# Mutating a minibinder against a regulator of ribonuclease activity B domain protein

The target was a regulator of ribonuclease activity B domain-containing protein from Actinomycetes.

Target sequence, possibly a single domain: MTSELTEHHEANAALVQQRIGMGDHPASPRPLDHLAVVPRRRAAAVQSDLEAAGFRVDGVQRGLRRARIEFSRIDAADLDTADAFTREIVEIVGRHGGGYDGWAGYLVAGPAGG

Starting binder: MKPKKLVLDRLEGRKPEDLIKLLEEIAGKSVIEALEIIAEYAEKHKIPGLGVIVETDEGIYKLRTPAEVRAMIELLKR

Structure prediction before any mutation:
């Protein structure tokens, strides 16, 4: 496990714990939004690789040297799932010299949360 | 409006270790104190986007920018 993946794992653990404390049901699938920043000339290849992995690319914003890629997929938000998609994304964007800026998504409340 | 809970999900452009440090800083704080810390952090570091969820007695609010965080602080202080 790379140092980057270790750091993401620690953040994922903290995020999942916080979300559970808010009443999230982590095993429930929901849309998760992701952000990556890649070299500008690599944006089309990264988009293709992300789409091949089952993500929908929602936006590409090209700056001078870098491109911001917003993408999403329906996933559960438990730690094992978050670590899996994190590894998947870091491998895709890392092949092109990019970085992964993390995930976000709404809470999926249980039946008692109403 | 009474705040109940806060989740900080993401800081655009920051390393995961920076997010963890901020989560540790806001741990145990009231929702308003935590929002103030988040807003100050994001403004200091010129963070254009973030992910914050605030649960209140009137609803759940997803905040995506430092400006939205500041607006929520003002709403909660009324």

Every structure and effect described here came from computational prediction, and none was confirmed by experiment.

## The binder's first strand, loop and first helix

The first candidate, D9W/L11Y/I20T, was expected to reduce affinity relative to the starting binder, which served as the parent sequence. Binder D9 had formed a salt bridge with target R19, binder I20 had rested on target E10 and A11, and binder L11 had only grazed target D101. The candidate could not be placed reliably, perhaps because it gave up both a charge pair and nonpolar surface.

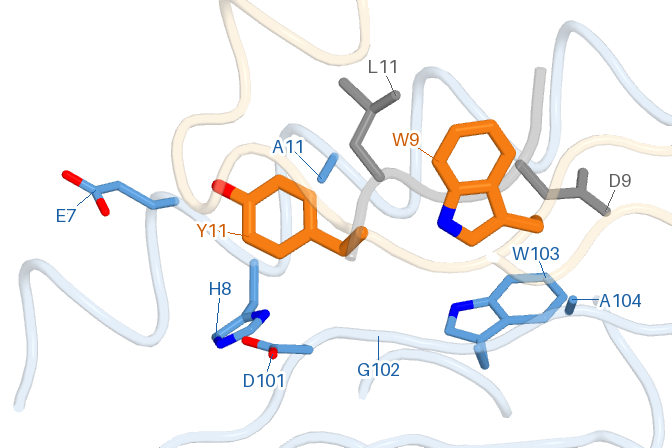
D9W and L11Y near target D101, W103 and A104, with old side chains in gray, new ones in orange and target residues in blue. Here and below, any dashes link polar atoms that lie close in one sampled model; the text goes by what most predictions agree on, which may be fewer bonds.

R10E/E17K/L19V was expected to reduce affinity sharply. Binder R10 had hydrogen-bonded to the backbone of target D33 and lain against target D101 and G102, while binder L19 met target L15. No dependable pose emerged. A glutamate between two aspartates may have outweighed any benefit from reversing the charge of binder E17 near target E7.

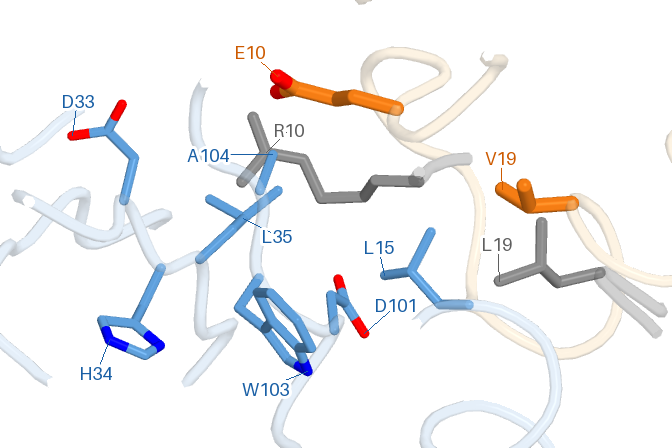
R10E and L19V with target L15, D33 and D101.

Reduced affinity was also predicted for V7Q/D9F/P16T. In the parent sequence, V7 had leaned on target Q18 and M22, and P16 on target E7 and H8. Both became polar while position 9 lost its charge, and the uncertain complex did not show which change mattered.

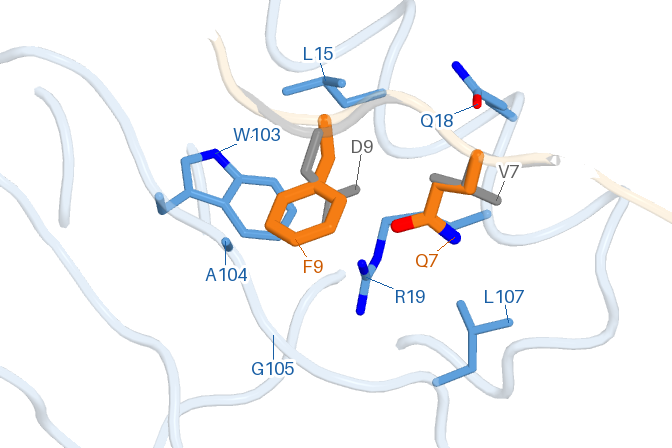
D9F and V7Q laid onto the parent's pose, beside target Q18, R19 and L107.

The candidate L6I/E12D/I20A was expected to reduce affinity. Binder E12 had reached across target L35 to pair with target R68, whereas binder L6 hardly met the target. The shorter side chains at 12 and 20 may have fallen short of their partners, though their new positions were unresolved.

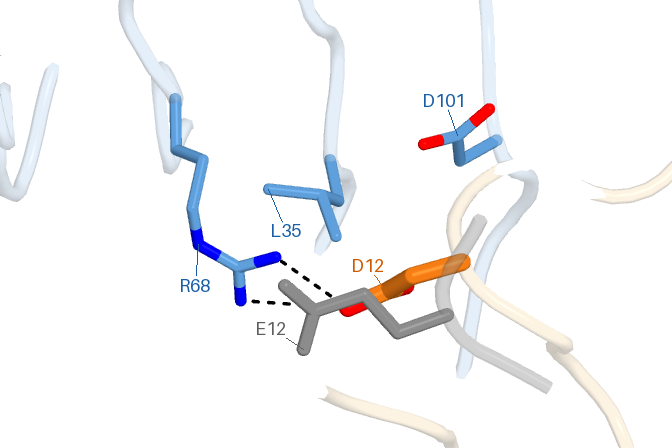
E12D with target L35, R68 and D101.

On its own, G13A lowered the predicted affinity. The backbone of this binder loop residue had hydrogen-bonded to target D101. Glycine allows backbone angles that alanine disfavors, so the mutation may have disturbed the loop, but there was no reliable complex in which to check.

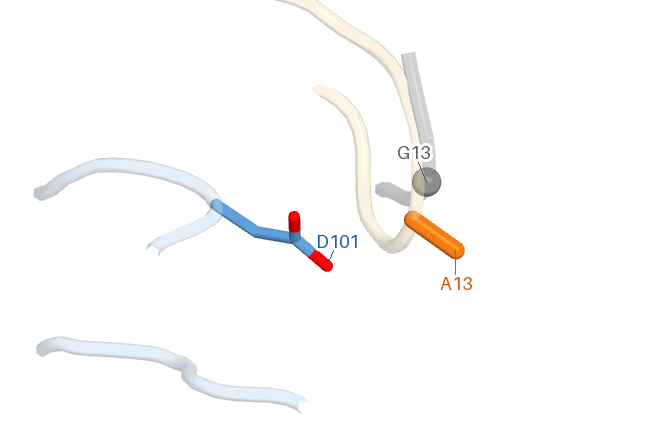
G13A beside target D101.

For K5L/I20W/E55M, a large reduction in affinity was expected. Binder K5 had lain along target M22 and hydrogen-bonded to the backbone of target G21, while binder E55 only skimmed M22. Leucine's side chain cannot make that bond, and tryptophan may have crowded the target helix at E10 and A11. The binder's placement was uncertain.

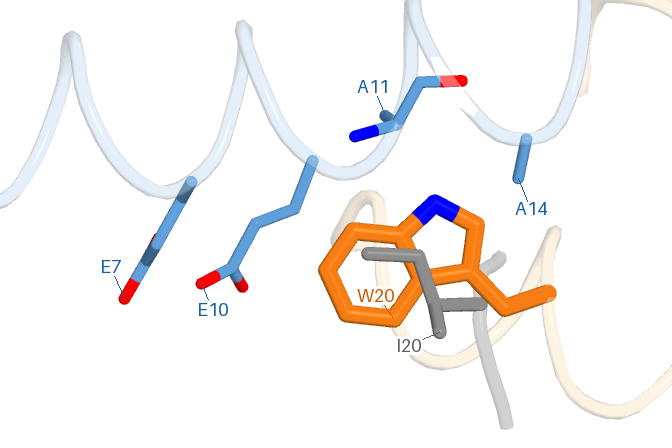
I20W with target E7, E10, A11 and A14.

The single mutation R10K was expected to reduce affinity. Lysine kept the positive charge, yet the binder no longer had a well-defined pose. This suggested that the site around target D33, D101 and G102 favored arginine's longer reach and its flat group of hydrogen-bond donors.

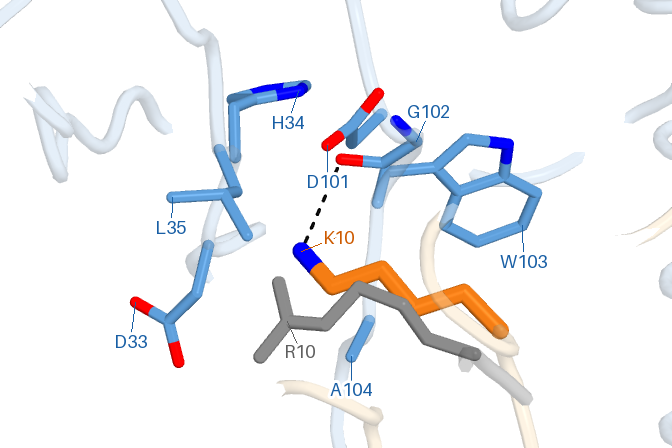
R10K among target D33, D101 and G102.

D9F, tried alone, was likewise expected to reduce affinity. The binder's aspartate had touched target A104 as well as pairing with target R19. Phenylalanine gave no trustworthy pose, so extra nonpolar surface apparently could not replace the salt bridge.

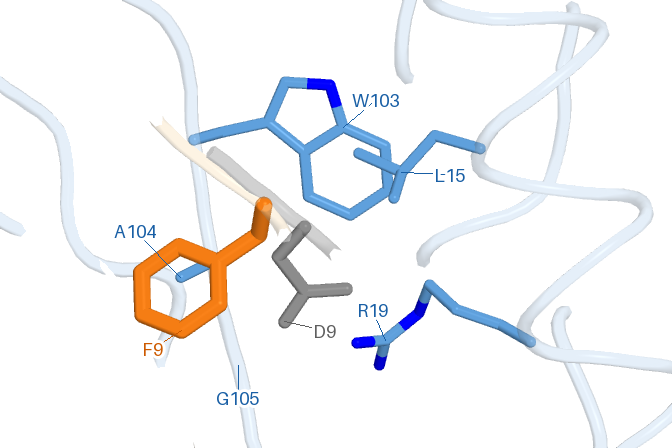
D9F near target R19, W103 and A104.

## Around target L15, Q18 and R19

E17S/L23I/L35A was expected to enhance affinity greatly. Binder E17 had sat close to the like-charged target E7, and serine removed that charge without forming a lasting contact. Binder L23 had only brushed the target helix, whereas I23 settled against target L15 and Q18. Binder position 35 had no consistent target contact before or after. Less repulsion and closer packing were both plausible causes, but no mutation was tested alone. All three were carried into the new parent sequence.

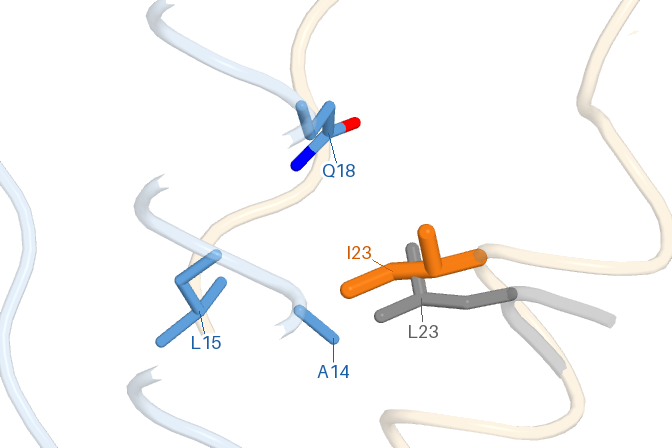
L23I with target A14, L15 and Q18.

Against that parent, D9Y/G13H/P16S was expected to reduce affinity severely. Binder D9 had by now added a hydrogen bond to the backbone of target G105. The candidate removed this aspartate, the loop glycine by target D101 and the proline against target E7 and H8. It could not be positioned with confidence, and any of the three losses may have contributed.

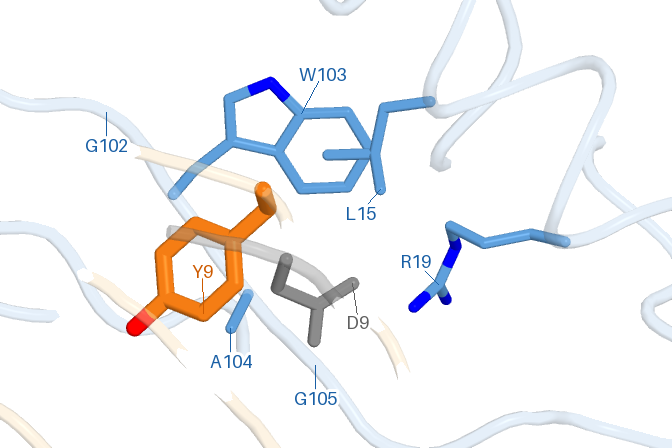
D9Y near target R19, A104 and G105.

L8S brought a steep fall in predicted affinity. The backbone hydrogen bond from binder L8 to target Q18 disappeared, and S8 made only glancing contact with target L15 and Q18. Binder V7 also lost its packing against target Q18, as did binder L19 against target L15. New contacts, from binder K5 to target L107 and from binder D9 to target L15 and W103, did not compensate. The leucine side chain probably helped hold the binder's strand and helix in position.

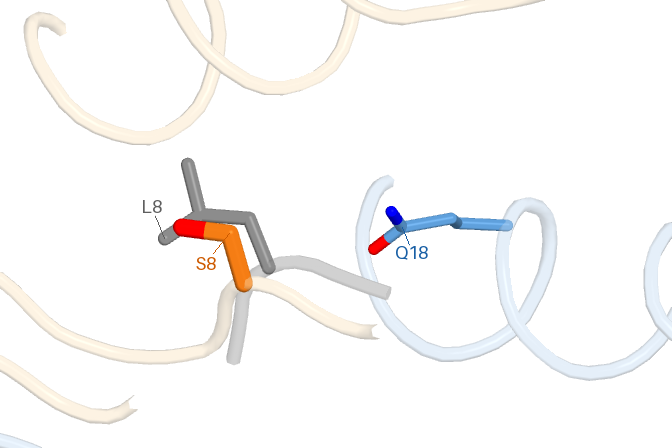
L8S beside target Q18.

K5F/D9H/I20K was expected to reduce affinity substantially. In this parent sequence, K5 hydrogen-bonded to the backbone of target M22. The candidate removed that donor and the acidic partner of target R19, and put a charge where isoleucine had covered target A11. Its own contacts could not be determined.

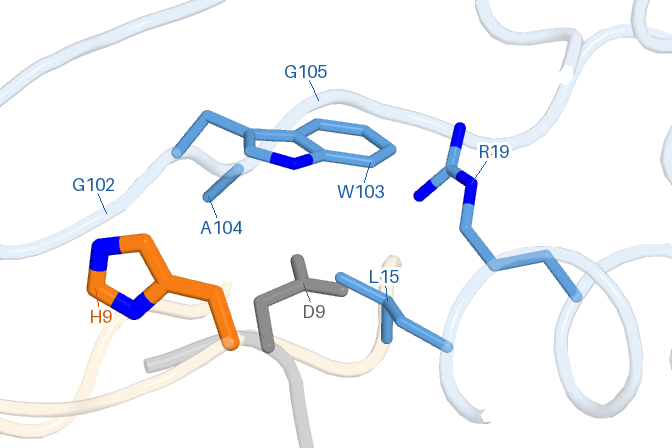
D9H with target R19, W103 and G105.

## The binder's strands and the target's sheet

With G51A, affinity was expected to be strongly enhanced. Glycine in the binder's second strand had made no persistent target contact, and alanine just reached target A104. Elsewhere, binder I20 gained contact with target A14, and binder R10 lost its packing against target G102. These small shifts did not explain so large a gain, although alanine may have steadied the strand. G51A joined the parent sequence.

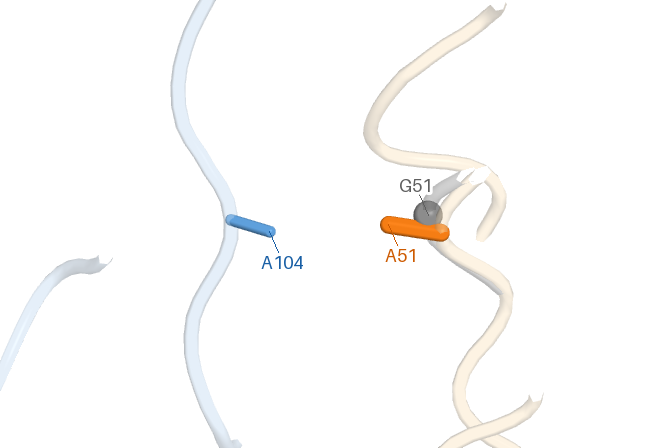
G51A beside target A104.

The combination L8S/R10Y/I60E was expected to reduce affinity greatly. In the updated parent, R10 formed a salt bridge with target D33 and hydrogen bonds to the backbones of target D33 and G102, while binder I60 lay against target Y106. No clear pose was found. L8S had already been unfavorable alone, and replacing the arginine and isoleucine may have added to the cost.

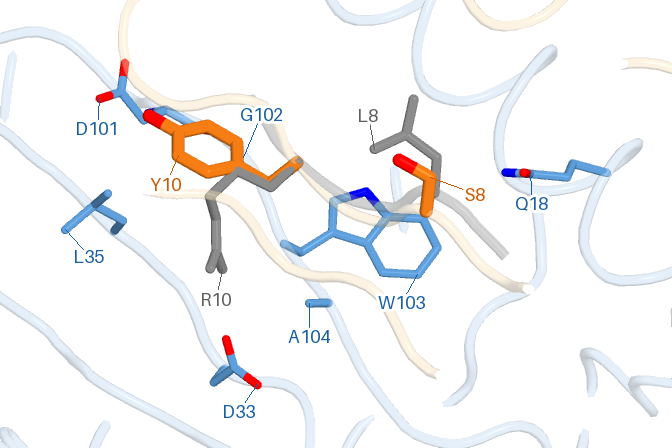
R10Y and L8S laid onto the parent's pose, with target Q18, D33 and D101.

Much lower affinity was predicted for D9Q/R10K/P16V. Glutamine lacked the charge that had paired with target R19, lysine repeated an earlier unfavorable change, and valine replaced the ring that had met target E7 and H8. With the complex unresolved, their shares could not be separated.

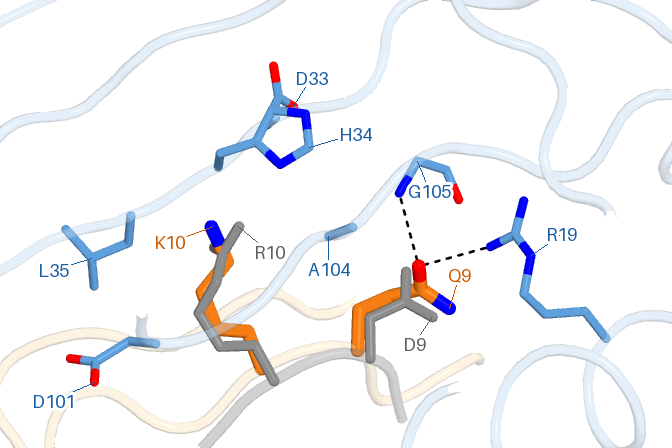
R10K and D9Q with target R19, D33, D101 and G105.

R10G by itself was expected to reduce affinity drastically. It deleted the binder side chain that had bonded to target D33 and G102 and rested on target L35 and D101. The binder had no convincing placement, consistent with this arginine acting as an anchor, though glycine may also have loosened the strand.

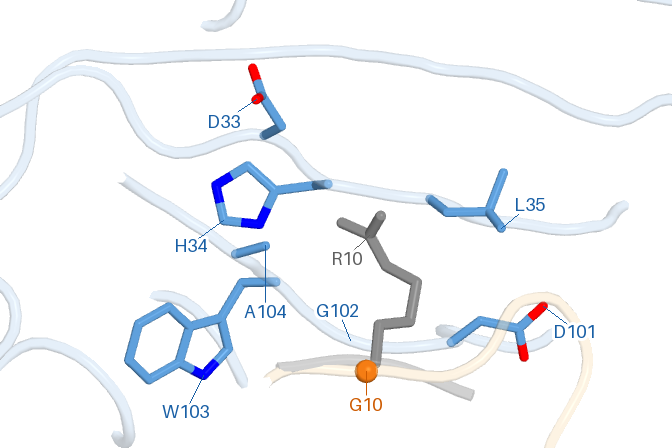
R10G among target D33, L35, D101 and G102.

## What the target wants from a binder

The best design overall carried E17S/L23I/L35A/G51A. Its interface was modelled with confidence, and its predicted affinity was far above that of the starting binder.

Final binder: MKPKKLVLDRLEGRKPSDLIKLIEEIAGKSVIEAAEIIAEYAEKHKIPGLAVIVETDEGIYKLRTPAEVRAMIELLKR

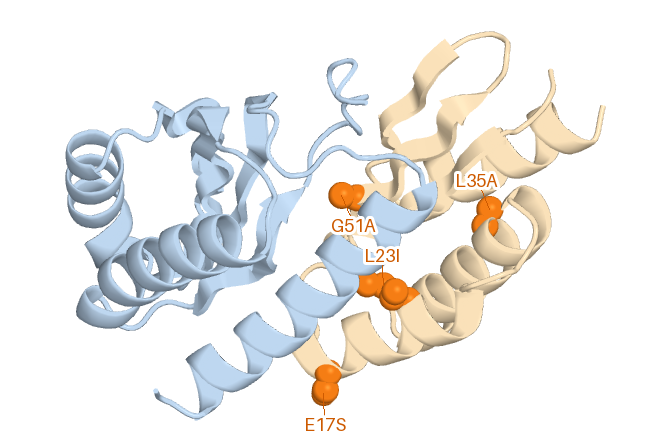
The final complex, with the target in pale blue, the binder in pale orange and side chains that differ from the start as orange spheres.

The predictions favored a charged center on the binder: aspartate at 9 for target R19 and G105, and arginine at 10 for target D33 and G102, where even lysine fell short. Single mutations also supported leucine at 8 and glycine at 13, whose backbones bonded to target Q18 and D101, respectively. Binder E12 and K62 added salt bridges to target R68 and D33, and binder K5 a hydrogen bond to target M22, though none was tested alone.

Around that center, the preferred design used nonpolar side chains: binder V7, P16, L19, I20 and I23 along the target helix, binder I53 and I60 on target Y106, and alanine rather than glycine at 51. Apart from position 51, the evidence for these came from combined mutations or contacts only. The predictions argued against replacing binder L8, D9, R10 or G13 and, more tentatively, against changing binder P16 or I20 or leaving an acidic side chain near target E7.